# Mutating a minibinder against Cas2

The target is the CRISPR-associated endoribonuclease Cas2 from the Patescibacteria group.

Target sequence: MKRNEIGEKILSGLCDLFSTAEIIFSRDSLWKKMQRLGGAPDRRSFMRSFNSLQRSGFWRLSKKGSYQLTTKGIAKLERLGFSRSIKKQKWDGLWRIIIFDISEDKKAAREALRQKLKRFGFYHLQKSVFVLPYDCEKEIAALADFFEANDSIEYITAKTLGNKEREIKDFFNL

Starting minibinder: MNDDEATPEEEKDFDKKFKRFKALIEEYEKNRGGSKELKEKLKKKIRFAYFIVVFLPYKSLFDRVLDNTEALDAYYSIMKE

Computed backbone of the complex, before any changes:
Amino acid sequence: MKRNEIGEKILSGLCDLFSTAEIIFSRDSLWKKMQRLGGAPDRRSFMRSFNSLQRSGFWRLSKKGSYQLTTKGIAKLERLGFSRSIKKQKWDGLWRIIIFDISEDKKAAREALRQKLKRFGFYHLQKSVFVLPYDCEKEIAALADFFEANDSIEYITAKTLGNKEREIKDFFNL
Amino acid sequence: MNDDEATPEEEKDFDKKFKRFKALIEEYEKNRGGSKELKEKLKKKIRFAYFIVVFLPYKSLFDRVLDNTEALDAYYSIMKE
């Protein structure tokens, strides 16, 4: 496993810890989590990559083996957590439909959301309607929380899409 | 998934949005003595601008945000108030 891959796995493990914990973390807790998730490097390689990421400014030593995320680290993890969720899976035959009902006075947020979904590979069905064949419920919920828009975003699972289903299957190579 | 590098036009668009993010932070700082309603409205605008520059851009453009620790520090300080 190359050093860059070890660094990415460290950041991925922190994404899991960050969603359930404070911005302060233990190196040992991170190491144990990586071992549980599989694909963990040997401890020596972990330590080298961890220290390299610390020198790059993602966190700093706090007290007695505790580390605190810097603002650079927090921004990196927030982006990484969002990006991880939209990877391809085996298709289960179900469609996920995302509908936005964001008010006109939040037009910039609505457009930002639309652009992000397009860039992550969602099919743009209509103005505020997006489609993906893969389960992304947790990722959409996190996005809705970030925008403070939980009542403005709908997540629907459907068996069929009607007239455009063949076009959409072609778009996803299904 | 088409995950291409940013075009020059996309870089220009990003630079405008990043400049607006920083300008909104400056506006918040100038209005710290303002009403609670004004400050909450500005915080919401700043949060949206942060989303635009952190979650939308290509990695190379996002790295420019990471290089600006002053803006990130100010953002997180404002959001913790």

All structures and binding changes here were computed by a prediction model, and none was measured in the lab.

## Step 1: E10G/K59R/L72P

Binder E10, in helix 1, grazed target R119. K59, in helix 3, sat near the like-charged target K76, and L72, in helix 4, rested against target T71 and A75. In a word, the prediction for the triple mutant was worse.

The model could not place it reliably. Glycine and proline both tend to destabilize helices, and arginine kept the positive charge, so any of the three could have contributed.

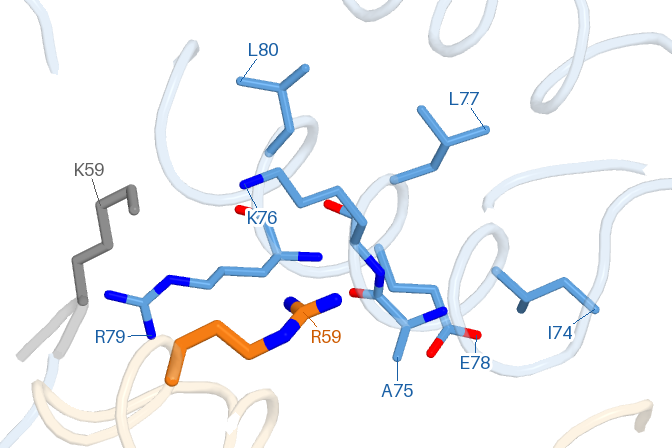
K59R overlaid on the earlier pose near target K76 and R79, with the old side chain gray, the new one orange and target residues blue. The close-ups each come from a single predicted structure, whose polar contacts are dashed; some don't hold up in repeat predictions, and the text doesn't count them.

## Step 2: I52V

I52, in the binder's helix 2, had no consistent partner on the target. The predicted effect of shortening it to valine was roughly neutral, and the starting design remained the current lead.

Valine found no partner either, which probably explains why one carbon mattered so little.

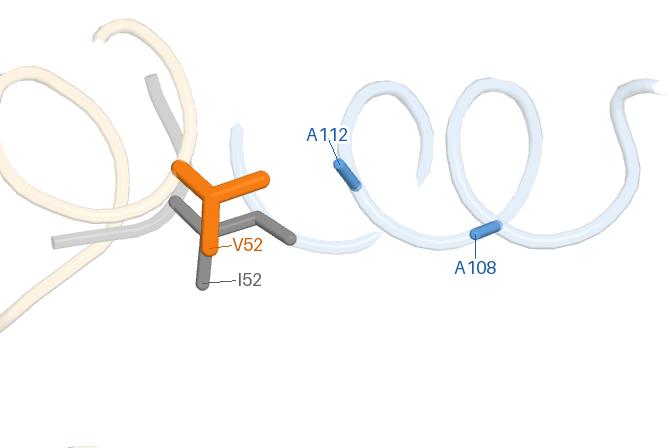
I52V beside target A108 and A112.

## Step 3: F51L

The neighboring binder residue, F51, leaned on target L143. The F51L substitution reduced predicted affinity.

No dependable pose emerged. Leucine is still greasy, but its branched shape may have fitted poorly where the flat ring had been.

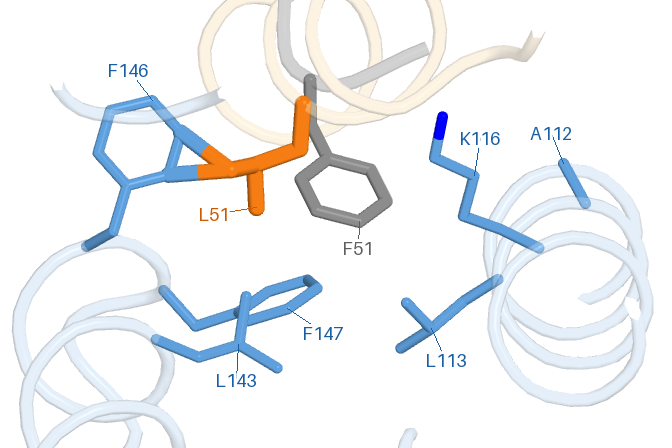
F51L among target L113, L143, F146 and F147.

## Step 4: L72R

This step changed only binder L72, which lay against target T71 and A75. Introduced into the current lead, arginine loosened predicted binding.

The docking became uncertain. A long, charged side chain likely suits this small packing surface poorly, especially with the positive target K72 next door.

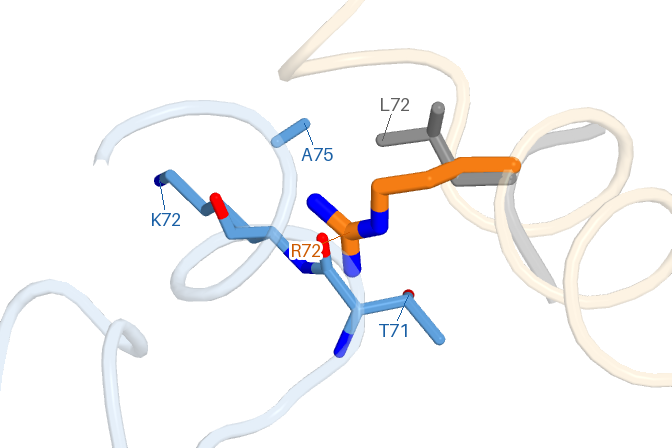
L72R overlaid on the earlier pose, by target T71, K72 and A75.

## Step 5: R47K/K59S

Binder R47, in helix 2, only brushed target F146, while K59 still sat near target K76. My one-word summary of this prediction is better, and the pair became the current lead.

K47 now packed against target F146, and S59 lightly touched target R79. Improved packing and relief of charge repulsion are both plausible, but the two were not tested separately.

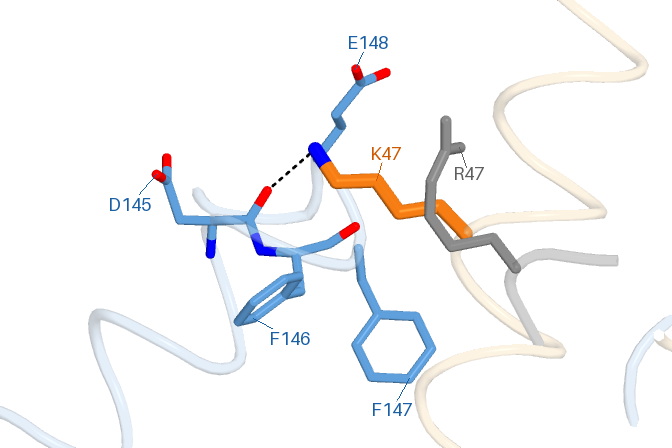
R47K alongside target D145, F146 and F147.

## Step 6: E10Y/F48M

Binder E10 skimmed target R119, and F48, in helix 2, lay against target A109 and F147. The computed effect on binding was about neutral, so the lead stayed as it was.

Neither new residue held a steady contact. The contacts do not explain why losing the ring's packing cost so little.

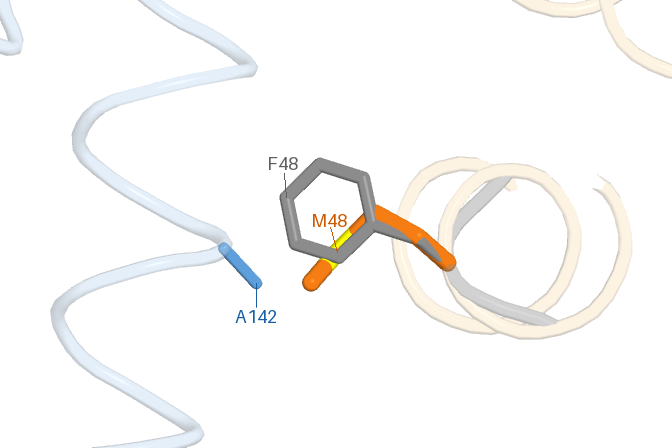
F48M near target A142, with the old binder overlaid on the new pose.

## Step 7: F51G

In the current lead, binder F51 touched target L113, L143 and F147. Removing its side chain enhanced predicted affinity, and the glycine was carried forward.

G51 only skirted target F146 and F147, but binder K47 gained a salt bridge to target D145. Perhaps the missing bulk let helix 2 settle more comfortably, something the sizable leucine of step 3 would not have allowed.

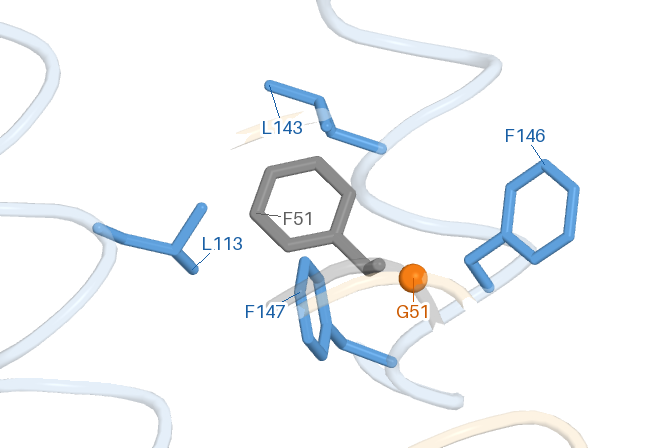
F51G facing target L113, L143, F146 and F147.

## Step 8: F48Y/F62Y

Binder F48 contacted target A109 and F147, while F62, in helix 3, lay across target A75, K76 and R79. Adding a hydroxyl to each ring greatly loosened predicted binding.

The model lost confidence in the complex. Burying a hydroxyl without a hydrogen-bond partner is costly, and that could have happened at either site.

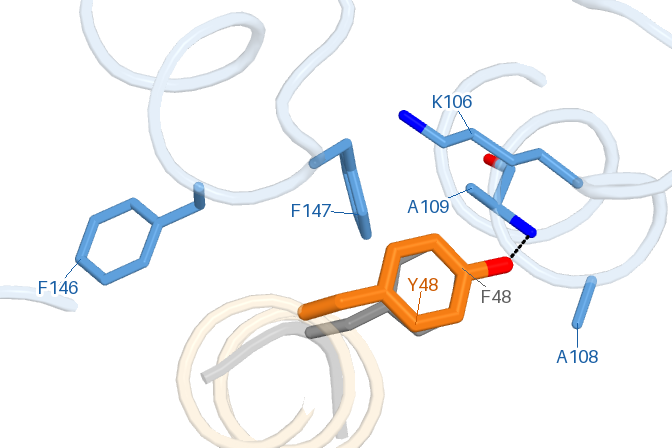
F48Y near target K106, A109 and F147.

## Step 9: Y76F

Binder Y76, in helix 4, nestled against target T71 and I74 and hydrogen-bonded to target E78. The short verdict on phenylalanine was far worse, as predicted.

It produced no trustworthy pose. Only the hydroxyl had been removed, which suggests that the bond to target E78 was an important anchor.

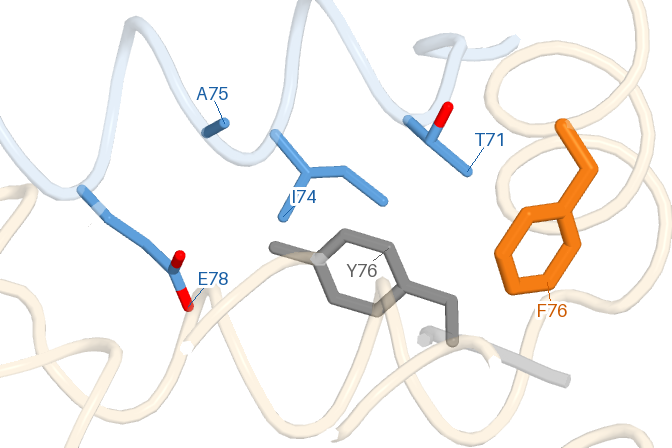
Y76F overlaid on the earlier pose, with target T71, I74 and E78.

## Step 10: K47R/F48Y/D73N

Binder K47 packed against target D145 and F146, forming a salt bridge with the former. F48 touched target A109 and F147, and D73, in helix 4, hydrogen-bonded to target T71. The combined effect was unfavorable for predicted binding.

Y48 and N73 kept their predecessors' contacts, while R47 retained only target F146. Binder I52 picked up target A108, and binder P57 lost a backbone hydrogen bond to target K116. The missing salt bridge is a reasonable suspect, though no mutation was isolated.

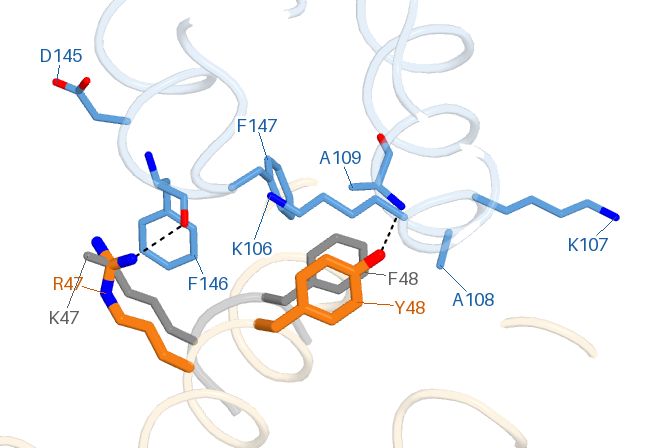
K47R and F48Y near target A109, D145, F146 and F147.

## Step 11: L56V

At the end of helix 2, binder L56 filled a patch formed by target A112, L113 and K116. The L56V substitution raised predicted affinity and gave a new lead.

V56 gave up that packing and made a backbone hydrogen bond to target R79. Elsewhere, binder K44 formed a salt bridge with target E148, F48 reached target A108, and the I52 backbone bonded to target K116. Binder P57 lost its bond to target K116, and Y58 its packing against target R119. The gain may have come from this wider readjustment.

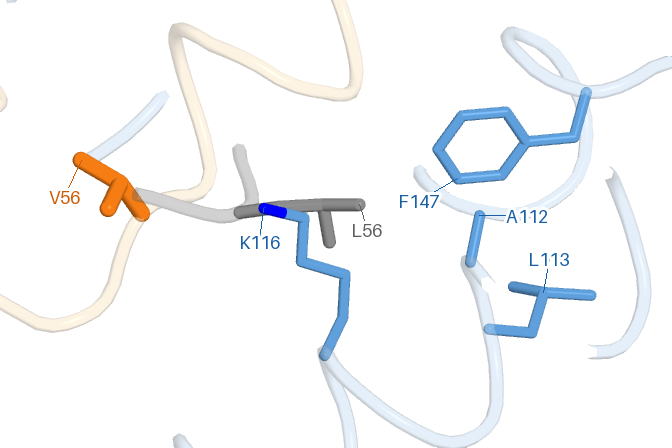
L56V beside target A112, L113, K116 and F147.

## Step 12: V56L/P57V/Y58P

This step restored leucine 56 and moved the proline one place along the following loop. The backbones of binder V56 and P57 had bonded to target R79, P57 had also packed against target R119, and Y58 had grazed both arginines. Built into the current lead, the trio tightened predicted binding, and all three were kept.

L56 packed into target A112, L113, K116 and F147, V57 maintained the backbone bond to target R79, and P58 rested on target R119. Binder D3 gained salt bridges to target R79 and K116, and F48 reached target K106, although K44 and K47 let go of target E148 and D145, respectively. Given step 11, leucine's value probably depended on the loop beside it.

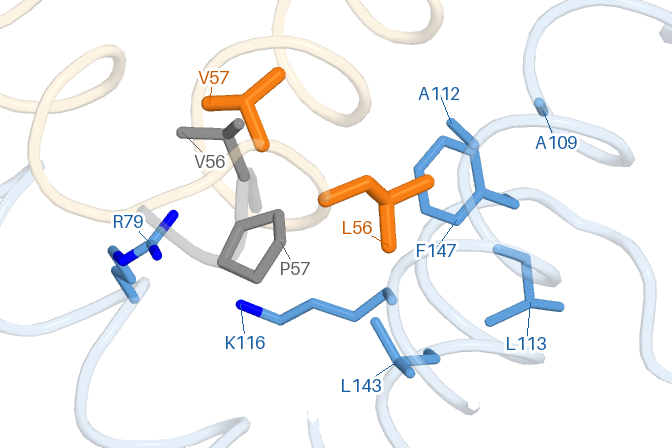
V56L and P57V near target R79, L113, K116 and F147, with the old binder overlaid on the new pose.

## Step 13: S59E

Binder S59 now hydrogen-bonded to target R79. For glutamate, the word on predicted binding was worse.

That was despite salt bridges from E59 to target K76 and R79, and from binder K47 to target D145. Binder I52 lost its packing with target A108, and P58 with target R119. The longer side chain may have bought its charge pairs at the expense of overall fit.

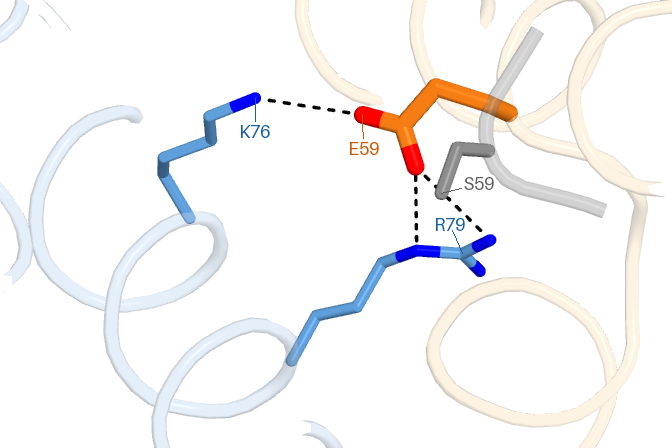
S59E with target K76 and R79.

## Step 14: V54K

Binder V54, in helix 2, bonded to target R79 through its backbone. The modelled effect of lysine here was strongly unfavorable.

K54 kept that bond and formed a salt bridge with target E78. Binder K47 also paired with target D145, and the V57 backbone with target K116. However, binder Y50 lost its hydrogen bond to target E78, and I52 came off target A108 and A109. Lysine probably competed for a glutamate that was already well used.

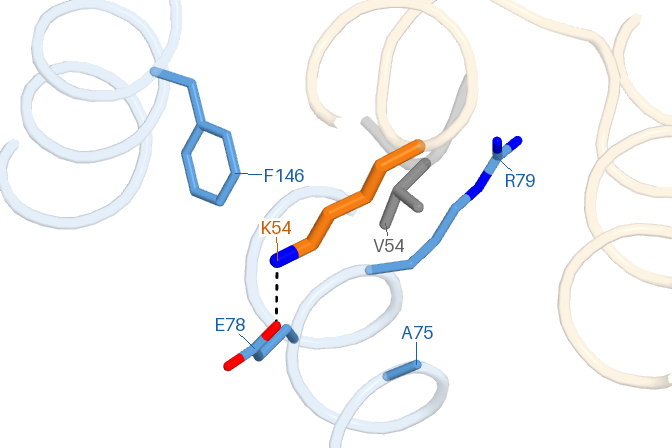
V54K near target E78 and R79.

## Step 15: K47E/G51A/I52K

Along the binder's helix 2, K47 lay against target F146, G51 brushed target F146 and F147, and I52 packed with target A108, A109 and F147. Together, these substitutions sharply reduced predicted affinity.

The binder shifted position. E47 and A51 made no steady contacts, and K52 moved to target D145 and F146. Binder F48 lost target K106 and F147, and E10 lost its salt bridge to target R119, though binder Y76 gained packing with target E78. Putting charge on a hydrophobic patch may have driven the shift, but the three effects cannot be separated.

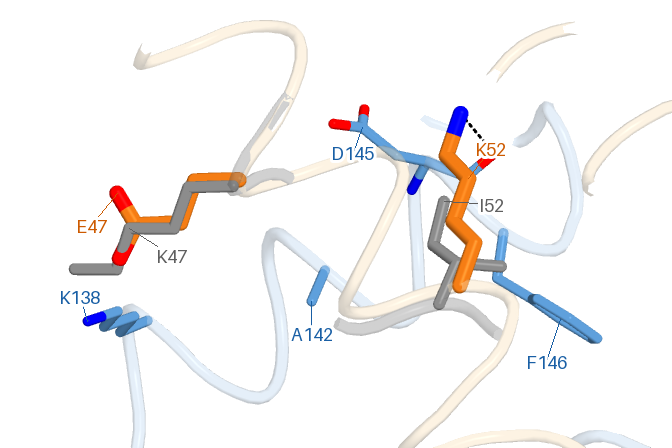
K47E and I52K near target D145 and F146, with the old binder overlaid on the new pose.

## The final design

The best design came from step 12. It carried R47K/F51G/P57V/Y58P/K59S, had a confidently modelled interface, and was predicted to bind far better than the start.

Final sequence: MNDDEATPEEEKDFDKKFKRFKALIEEYEKNRGGSKELKEKLKKKIKFAYGIVVFLVPSSLFDRVLDNTEALDAYYSIMKE

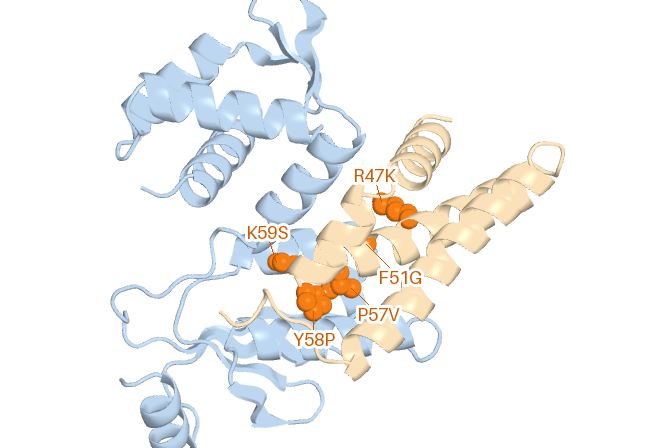
The final complex, with the target pale blue, the binder pale orange and the side chains that differ from the start as orange spheres.

## What this target wants

The predictions favored a hydrophobic face on the binder's helix 2. F48, I52 and L56 gathered around target F147, and F55 reached target F82, L143 and F146. Position 51 did best as glycine, with K47 lying against target F146. Helices 3 and 4 added nonpolar packing through binder F62 and L72, along the target helix running from T71 to R79.

Among polar contacts, the predictions favored keeping the hydroxyl of binder Y76, which shared target E78 with Y50. Target R79 engaged the binder backbone at 54 and 57 and a small serine at 59. The acidic binder residues D3, E10 and D67 paired with the target's arginines and lysines.

The changes to avoid, by these predictions, were arginine at binder position 72, lysine at 54, glutamate at 59, leucine at 51 and phenylalanine at 76. New salt bridges were no guarantee of progress when they came at the cost of existing packing or hydrogen bonds.